The target is a bacterial bifunctional deaminase-reductase C-terminal domain-containing protein from Actinomycetes.

Target sequence: MRTLLGDTSYTWPAGPWVRATMVSTADGSAHGPDGLSGTINNATDKELFNRLRDTADVILVGGGTARAEGYGPVTTPIVVVAHGFPADLAWATVVSGEPRSIITGMYEDGYQHIHVEGGPHLLTDLLTAGVVDELCVTYTPALVGGSYGRITAGPDLSVGLTLASLAEDDGTLFARWLVNR

Starting minibinder sequence: QLSRREKLRKALRHSEIQLRRLRKGSISHEQARAFLKAMSDLIGDFDVSDDDDDESDEKDLESFIKYLKRELKKA

Backbone model:
Amino acid sequence: MRTLLGDTSYTWPAGPWVRATMVSTADGSAHGPDGLSGTINNATDKELFNRLRDTADVILVGGGTARAEGYGPVTTPIVVVAHGFPADLAWATVVSGEPRSIITGMYEDGYQHIHVEGGPHLLTDLLTAGVVDELCVTYTPALVGGSYGRITAGPDLSVGLTLASLAEDDGTLFARWLVNR
Amino acid sequence: QLSRREKLRKALRHSEIQLRRLRKGSISHEQARAFLKAMSDLIGDFDVSDDDDDESDEKDLESFIKYLKRELKKA
């Protein structure tokens, strides 16, 4: 991975911090033809993603993404946003409610570094609530066309970003953005 | 990869949160048993009780927390 701009160490700032990661094709698809993000990333993205998981205090993910991507237990705790206590997610902590209340509850539980792993609807809800500090997007050098979903979904957004770093590996771009408030 | 010390610290923090949630009714006993099984499998060297009554579930989680604290002192 080659640094083009800024600090590409992906360390966590001191104190509470919400970092979201997403993958997109060059033409804006969050998924490949199979409906999964894993078919559009590369080995370097997978290694970075796993490192960000390992260095976070907690993972936050939507129920739809947890099911579609086949989530299961890992050493970093996983919190899933879903209603009720579905049996297929019993291995995780399941929460529901307003996005700000979910994040505040995680801080009260003692988590500071929160890694948001999507999906697009959860990311949109968290951005709308103003609780995301950093957005990391991996741009794969591919055009898939079609009518696949984007990294955000649901209501309209108007959220500005400030570029913090950019890296490259084998044509894949790794952008780190601070979310403007 | 996380070091063993870091894995133990994360497991301890999460287990203490789950115990608090179990005691206040924010998670079910079934969820607490599933959590304990998954976390003990990841950490290793801890035998989960075969008893499935509510009183044993809380005690099993407390025992796991004590085990994690002991392992952290060794690390």

Every structure and outcome below comes from computer prediction, and none was measured in an experiment.

The first trial, Arg13→Leu, left predicted binding essentially unchanged. In the binder's first helix, Arg13 had formed a salt bridge with target Asp57 and a hydrogen bond to the backbone of Gly110. Leucine could make neither and instead lay against target Tyr111, so a nonpolar contact may have made up for the polar ones. The starting design remained the template, the best design so far and the basis for further edits.

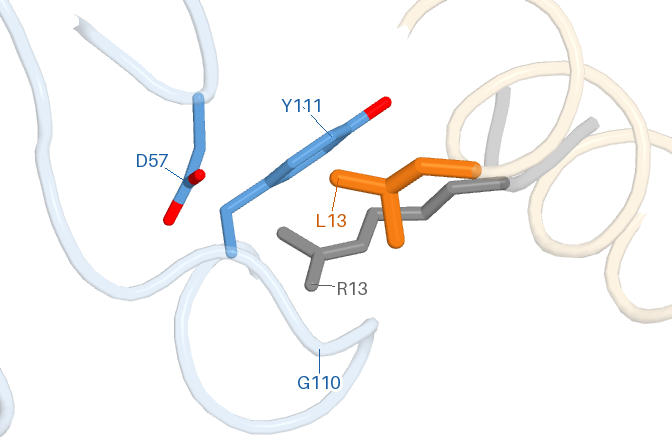
Arg13→Leu beside target Asp57, Gly110 and Tyr111, with the old side chain in gray, the new one in orange and target residues in blue. Only one of the repeated predictions is pictured each time, with dashes for its possible hydrogen bonds; the description keeps to bonds found in a majority of the models.

With Gln1→Asn/Leu2→His/Lys7→Gln/Ile17→Arg, the design ranked worse, and its position on the target became uncertain. In the template, binder Leu2 rested on target Asp54, which Gln1 grazed, while Lys7 lay against Thr75 and Ile17 against Asp109 and Tyr111. Replacing two hydrophobic side chains with polar ones may have weakened these contacts, but no single edit could be blamed.

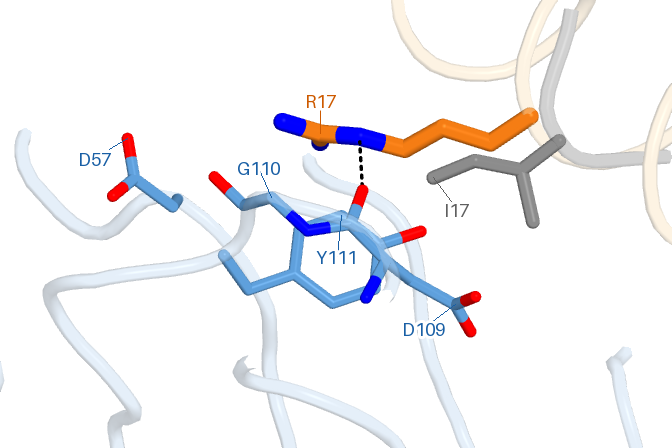
Ile17→Arg with target Asp57, Asp109, Gly110 and Tyr111.

Lys10→Trp/Ala34→Leu reduced predicted binding and yielded no reliable model of the complex. Binder Lys10 had donated a hydrogen bond to the backbone of target Ala56, and Ala34, in the second helix, had sat against target Ala90. Both replacements were bulkier and may have crowded these target loops. The pair was discarded.

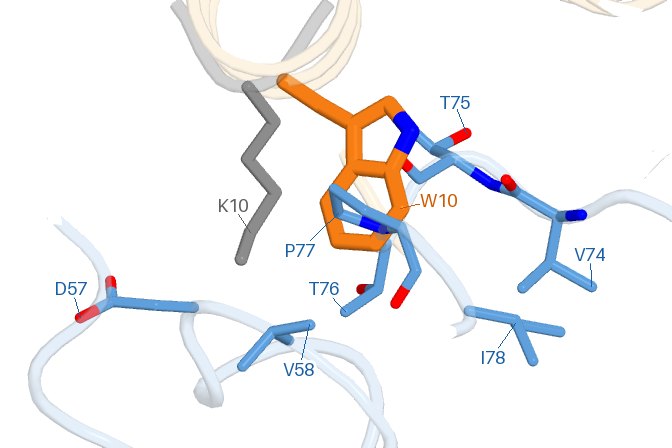
Lys10→Trp, superimposed on the template's placement, with target Asp57 and the stretch from Val74 to Ile78.

Computed binding went down with Lys10→Arg/Gln18→Tyr/Arg21→Lys/Met39→Tyr, and the binder could not be placed with any certainty. The edits affected Lys10's backbone bond, Gln18's hydrogen bond to target Thr93, Arg21's salt bridge with target Asp109 and Met39's faint contact with target Thr75. The charges were preserved, so altered size or hydrogen-bond geometry was a plausible cause. The template was retained.

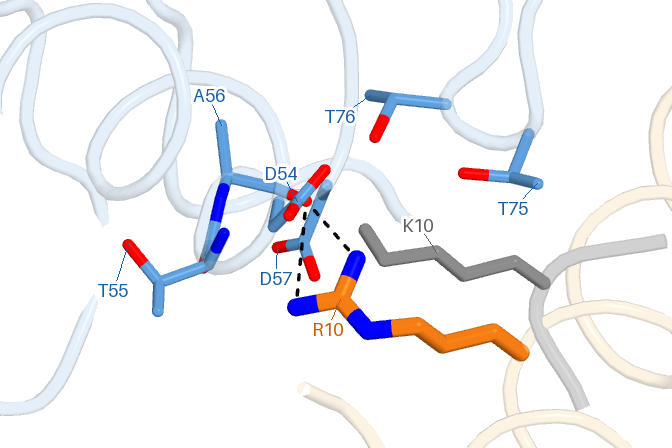
Lys10→Arg with target Asp54, Ala56, Asp57, Thr75 and Thr76.

The combination Leu2→Ile/Lys7→Thr/Arg13→Glu/Ala34→Gly ranked worse, again without a dependable binding arrangement. Glutamate put a negative charge where binder Arg13 had paired with target Asp57, which could be more costly than the neutral leucine tried earlier. However, the residues facing target Asp54, Thr75 and Ala90 changed too, so repulsion was only one possible explanation.

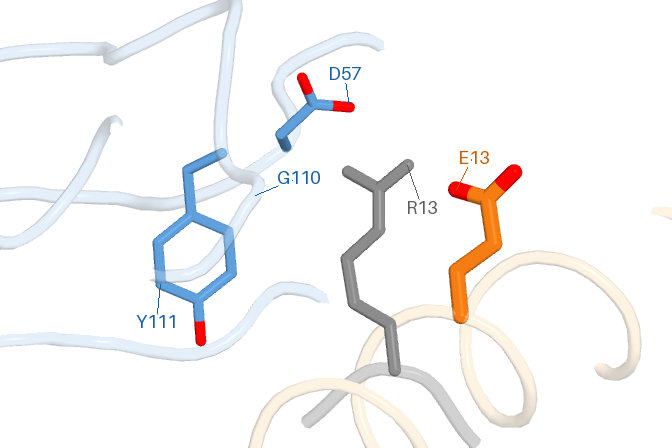
Arg13→Glu with target Asp57, Gly110 and Tyr111.

Ala34→Gly/Phe35→Val improved predicted binding by a large margin and became the template. Binder Phe35 had made no consistent contact, whereas valine nestled against target Ala92. Gly34 only brushed target Ala90 and Trp91. Elsewhere, binder Ala38 gained a contact with Trp91, and Lys10 a hydrogen bond to target Thr76. Smaller side chains may have let the second helix settle more snugly against this loop. Neither edit was tested alone, but glycine's presence in the previous trial showed that an edit from a losing set can still belong in a winning one.

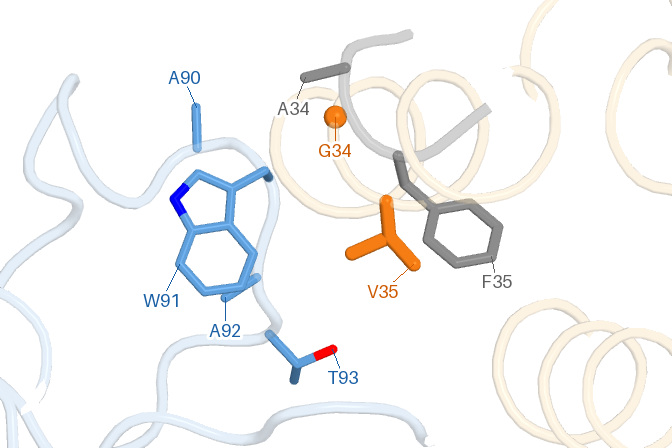
Phe35→Val and Ala34→Gly with target Ala90, Trp91, Ala92 and Thr93.

Computed binding went up with Gln31→Asn. In the template's second helix, Gln31 touched target Phe85 and hydrogen-bonded to the backbone of Val94. Asparagine kept both interactions and added a bond to the backbone of target Ala92. It carries the same amide on a shorter, less flexible arm, which probably suited the spacing of these backbone groups. The gain belonged to this edit alone, and it was carried forward.

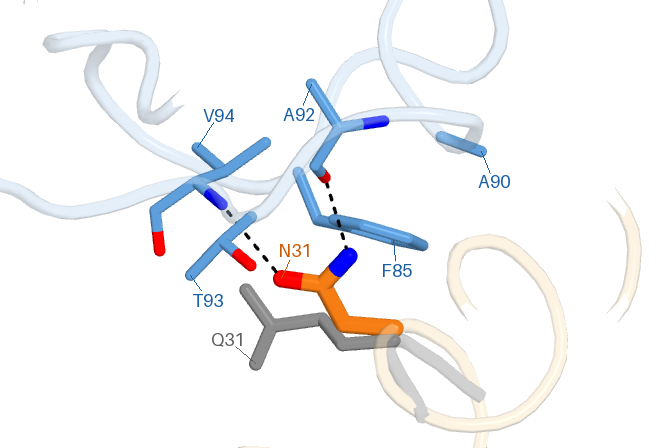
Gln31→Asn with target Phe85, Ala90, Ala92, Thr93 and Val94.

His14→Arg/Lys24→Glu ranked far worse than the template. Binder Arg14 still touched target Pro77 but lacked histidine's hydrogen bond to Tyr111. Glu24 gave up lysine's salt bridge with target Asp109 and found no replacement. Binder Arg20 also lost its bond to the Asp109 backbone, and Arg21 its close packing there. This pattern suggested that the new negative charge pushed the end of the helix away from Asp109, although the long arginine could also have disturbed the fit.

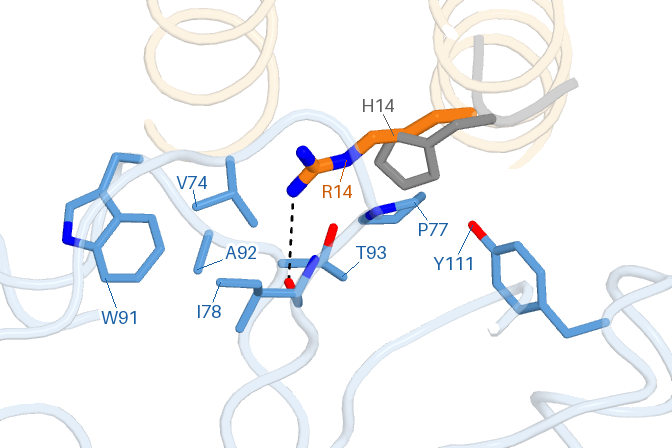
His14→Arg with target residues including Val74, Pro77, Trp91, Thr93 and Tyr111.

Predicted binding was reduced by Arg23→Lys/Ile27→Met/Glu30→Gln/Val35→Asn. Binder position 23 stayed out of steady contact, 27 still grazed target Thr93, and 30 still touched Phe85. Asn35 exchanged valine's nonpolar contact with target Ala92 for hydrogen bonds to the backbone of Ala90 and Trp91, and binder Asn31 gained a bond to Ala90. Extra hydrogen bonds thus did not guarantee a better design. Burying a polar group means stripping away its water, and that cost may have outweighed them. The set was dropped.

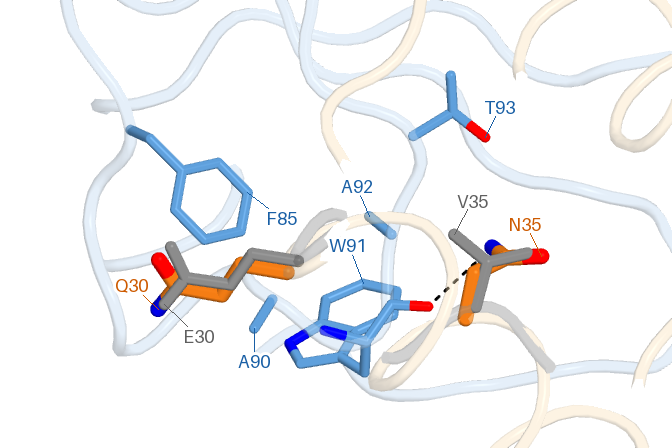
Val35→Asn and Glu30→Gln with target Phe85, Ala90, Trp91, Ala92 and Thr93.

Ser56→Ala ranked about level with the template and was not adopted. Neither side chain at this position in the binder's third helix made a lasting contact with the target, so removing the hydroxyl had little to disturb.

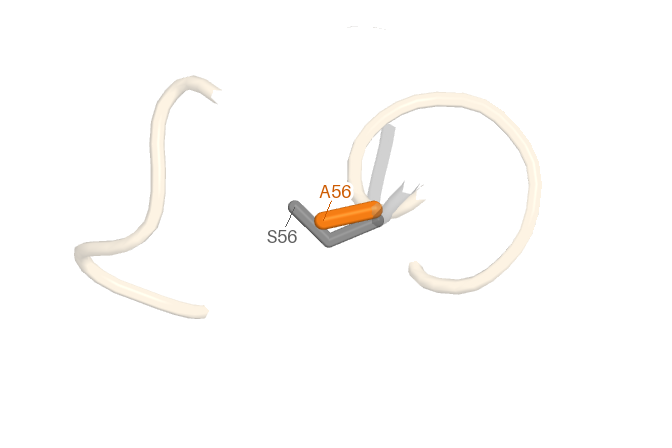
Ser56→Ala, with no target residue close enough to be drawn.

With Arg21→Glu/Lys24→Arg/Glu30→Asp/Gly34→Phe, computed binding went down sharply and no trustworthy complex emerged. Binder Arg21 and Lys24 had formed salt bridges with target Asp109, Glu30 had touched Phe85, and Gly34 had skimmed Ala90 and Trp91. Glu21 probably repelled Asp109, and a phenyl ring may not have fitted in glycine's place. Both ideas agreed with earlier trials, though these edits could not be separated.

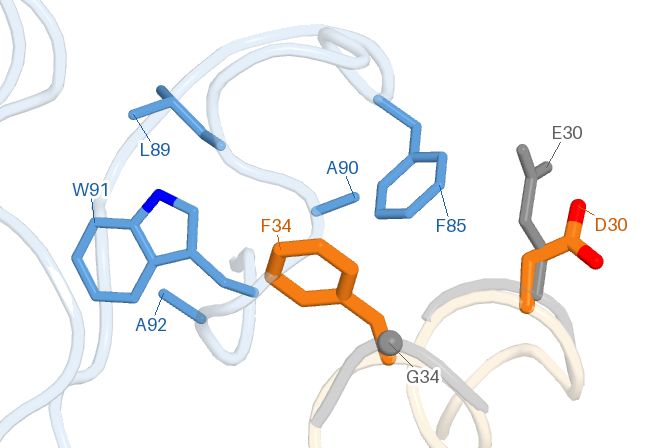
Gly34→Phe and Glu30→Asp, superimposed on the template's placement, with target Phe85 and the stretch from Leu89 to Ala92.

Ala38→Ile greatly reduced predicted binding and was rejected. Like alanine, isoleucine touched target Pro73 and Trp91, so the change showed mainly at other positions. Binder Leu42 lost target Pro73 and Val74, and Lys10 lost its contact with Thr75, while Ile17 gained one with Gly110. The larger, branched side chain apparently acted as a wedge, keeping its own partners while lifting other residues off the target loop.

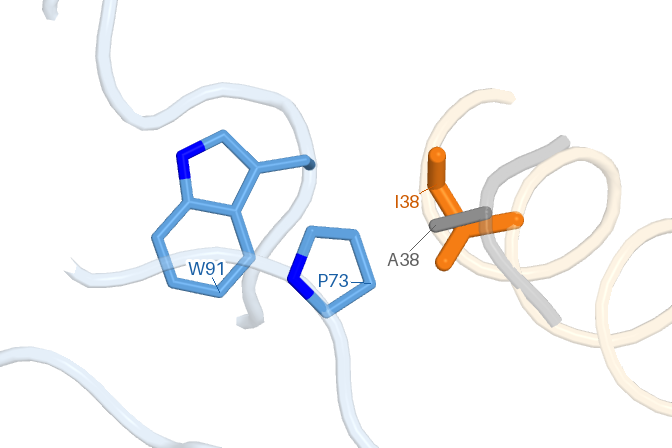
Ala38→Ile with target Pro73 and Trp91.

Gln1→Ser/His14→Gln/Ile17→Val/Arg21→His ranked better and replaced the template. The backbone of binder Ser1 hydrogen-bonded to target Asp54, which Gln1 had only grazed. Gln14 stayed against target Pro77 and Val17 against Asp109, but both let go of Tyr111, which binder Arg13 now touched. His21 remained against Asp109, with a hydrogen bond in place of the salt bridge, and binder Asn31 gained a bond to the backbone of target Ala90. More compact side chains at 17 and 21 may have seated the helix better, but the credit could not be divided. Since Gln14 also lacked the Tyr111 bond, its loss was unlikely to explain the earlier drop with Arg14 by itself.

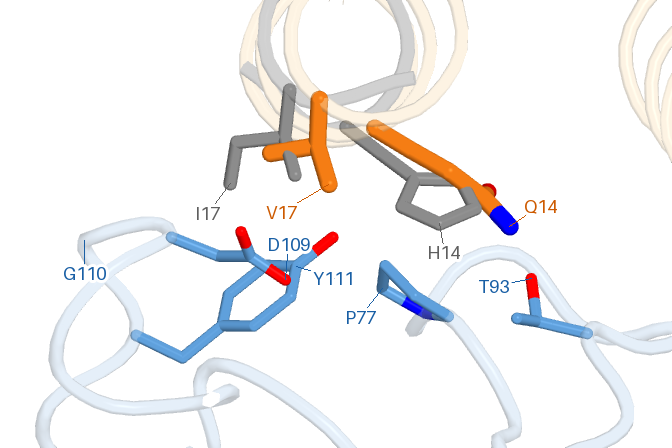
His14→Gln and Ile17→Val with target Pro77, Thr93, Asp109, Gly110 and Tyr111.

Asp52→Arg made no appreciable difference to computed binding, so the template stood. This binder loop position had no stable target contact before or after, which probably explained why even a charge reversal was tolerated.

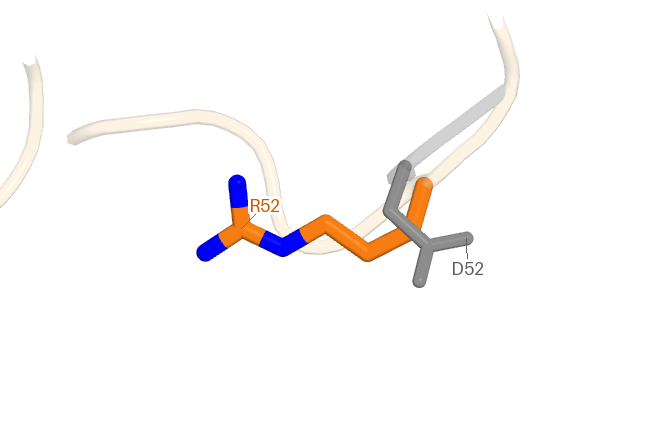
Asp52→Arg, with no target residue close enough to be drawn.

After Asp60→Ala, predicted binding was about the same, and the edit was not kept. Neither aspartate nor alanine engaged the target from this spot in the binder's third helix.

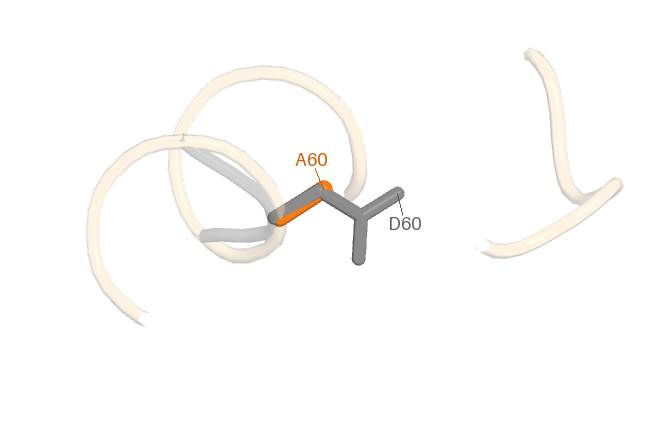
Asp60→Ala, with no target residue close enough to be drawn.

The best design overall carried Gln1→Ser/His14→Gln/Ile17→Val/Arg21→His/Gln31→Asn/Ala34→Gly/Phe35→Val. It ranked far better than the start, and its interface was predicted with confidence.

Final sequence: SLSRREKLRKALRQSEVQLRHLRKGSISHENARGVLKAMSDLIGDFDVSDDDDDESDEKDLESFIKYLKRELKKA

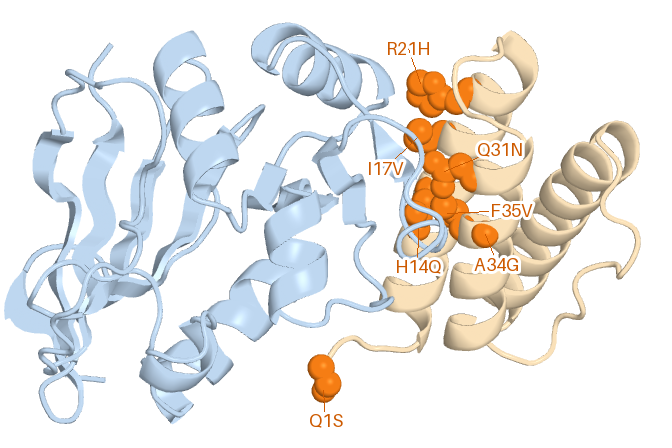
The whole final complex, with the target in pale blue, the binder in pale orange and side chains that differ from the start as orange spheres.

For this target, the predictions favored a close fit by the binder's first two helices. On the second, the clearest preferences were a short amide at 31, bonding to the backbone of target Ala90, Ala92 and Val94, and a small residue at 38, facing Pro73 and Trp91. The best design also had glycine at 34, a compact hydrophobic valine at 35 against Ala92, and Leu42 against Pro73 and Val74.

Toward the binder's N-terminus, the favored arrangement had Ser1 and Leu2 at target Asp54, Lys7 against Thr75, and Lys10 bonding to Thr76 and the backbone of Asp54 and Ala56. Further along the first helix, Arg13 met target Gly110 and Tyr111, Gln14 touched Pro77, and Gln18 bonded to Thr93. Target Asp109 was surrounded by the small hydrophobic Val17 and the hydrogen-bond donors Arg20 and His21.

The predictions argued most directly against added bulk at binder position 38. Less certainly, because these edits came in groups, they disfavored large residues at 34, a polar residue at 35, and acidic residues at 13, 21 or 24, near target Asp57 and Asp109. Edits away from the interface, at 52, 56 and 60, offered no predicted gain.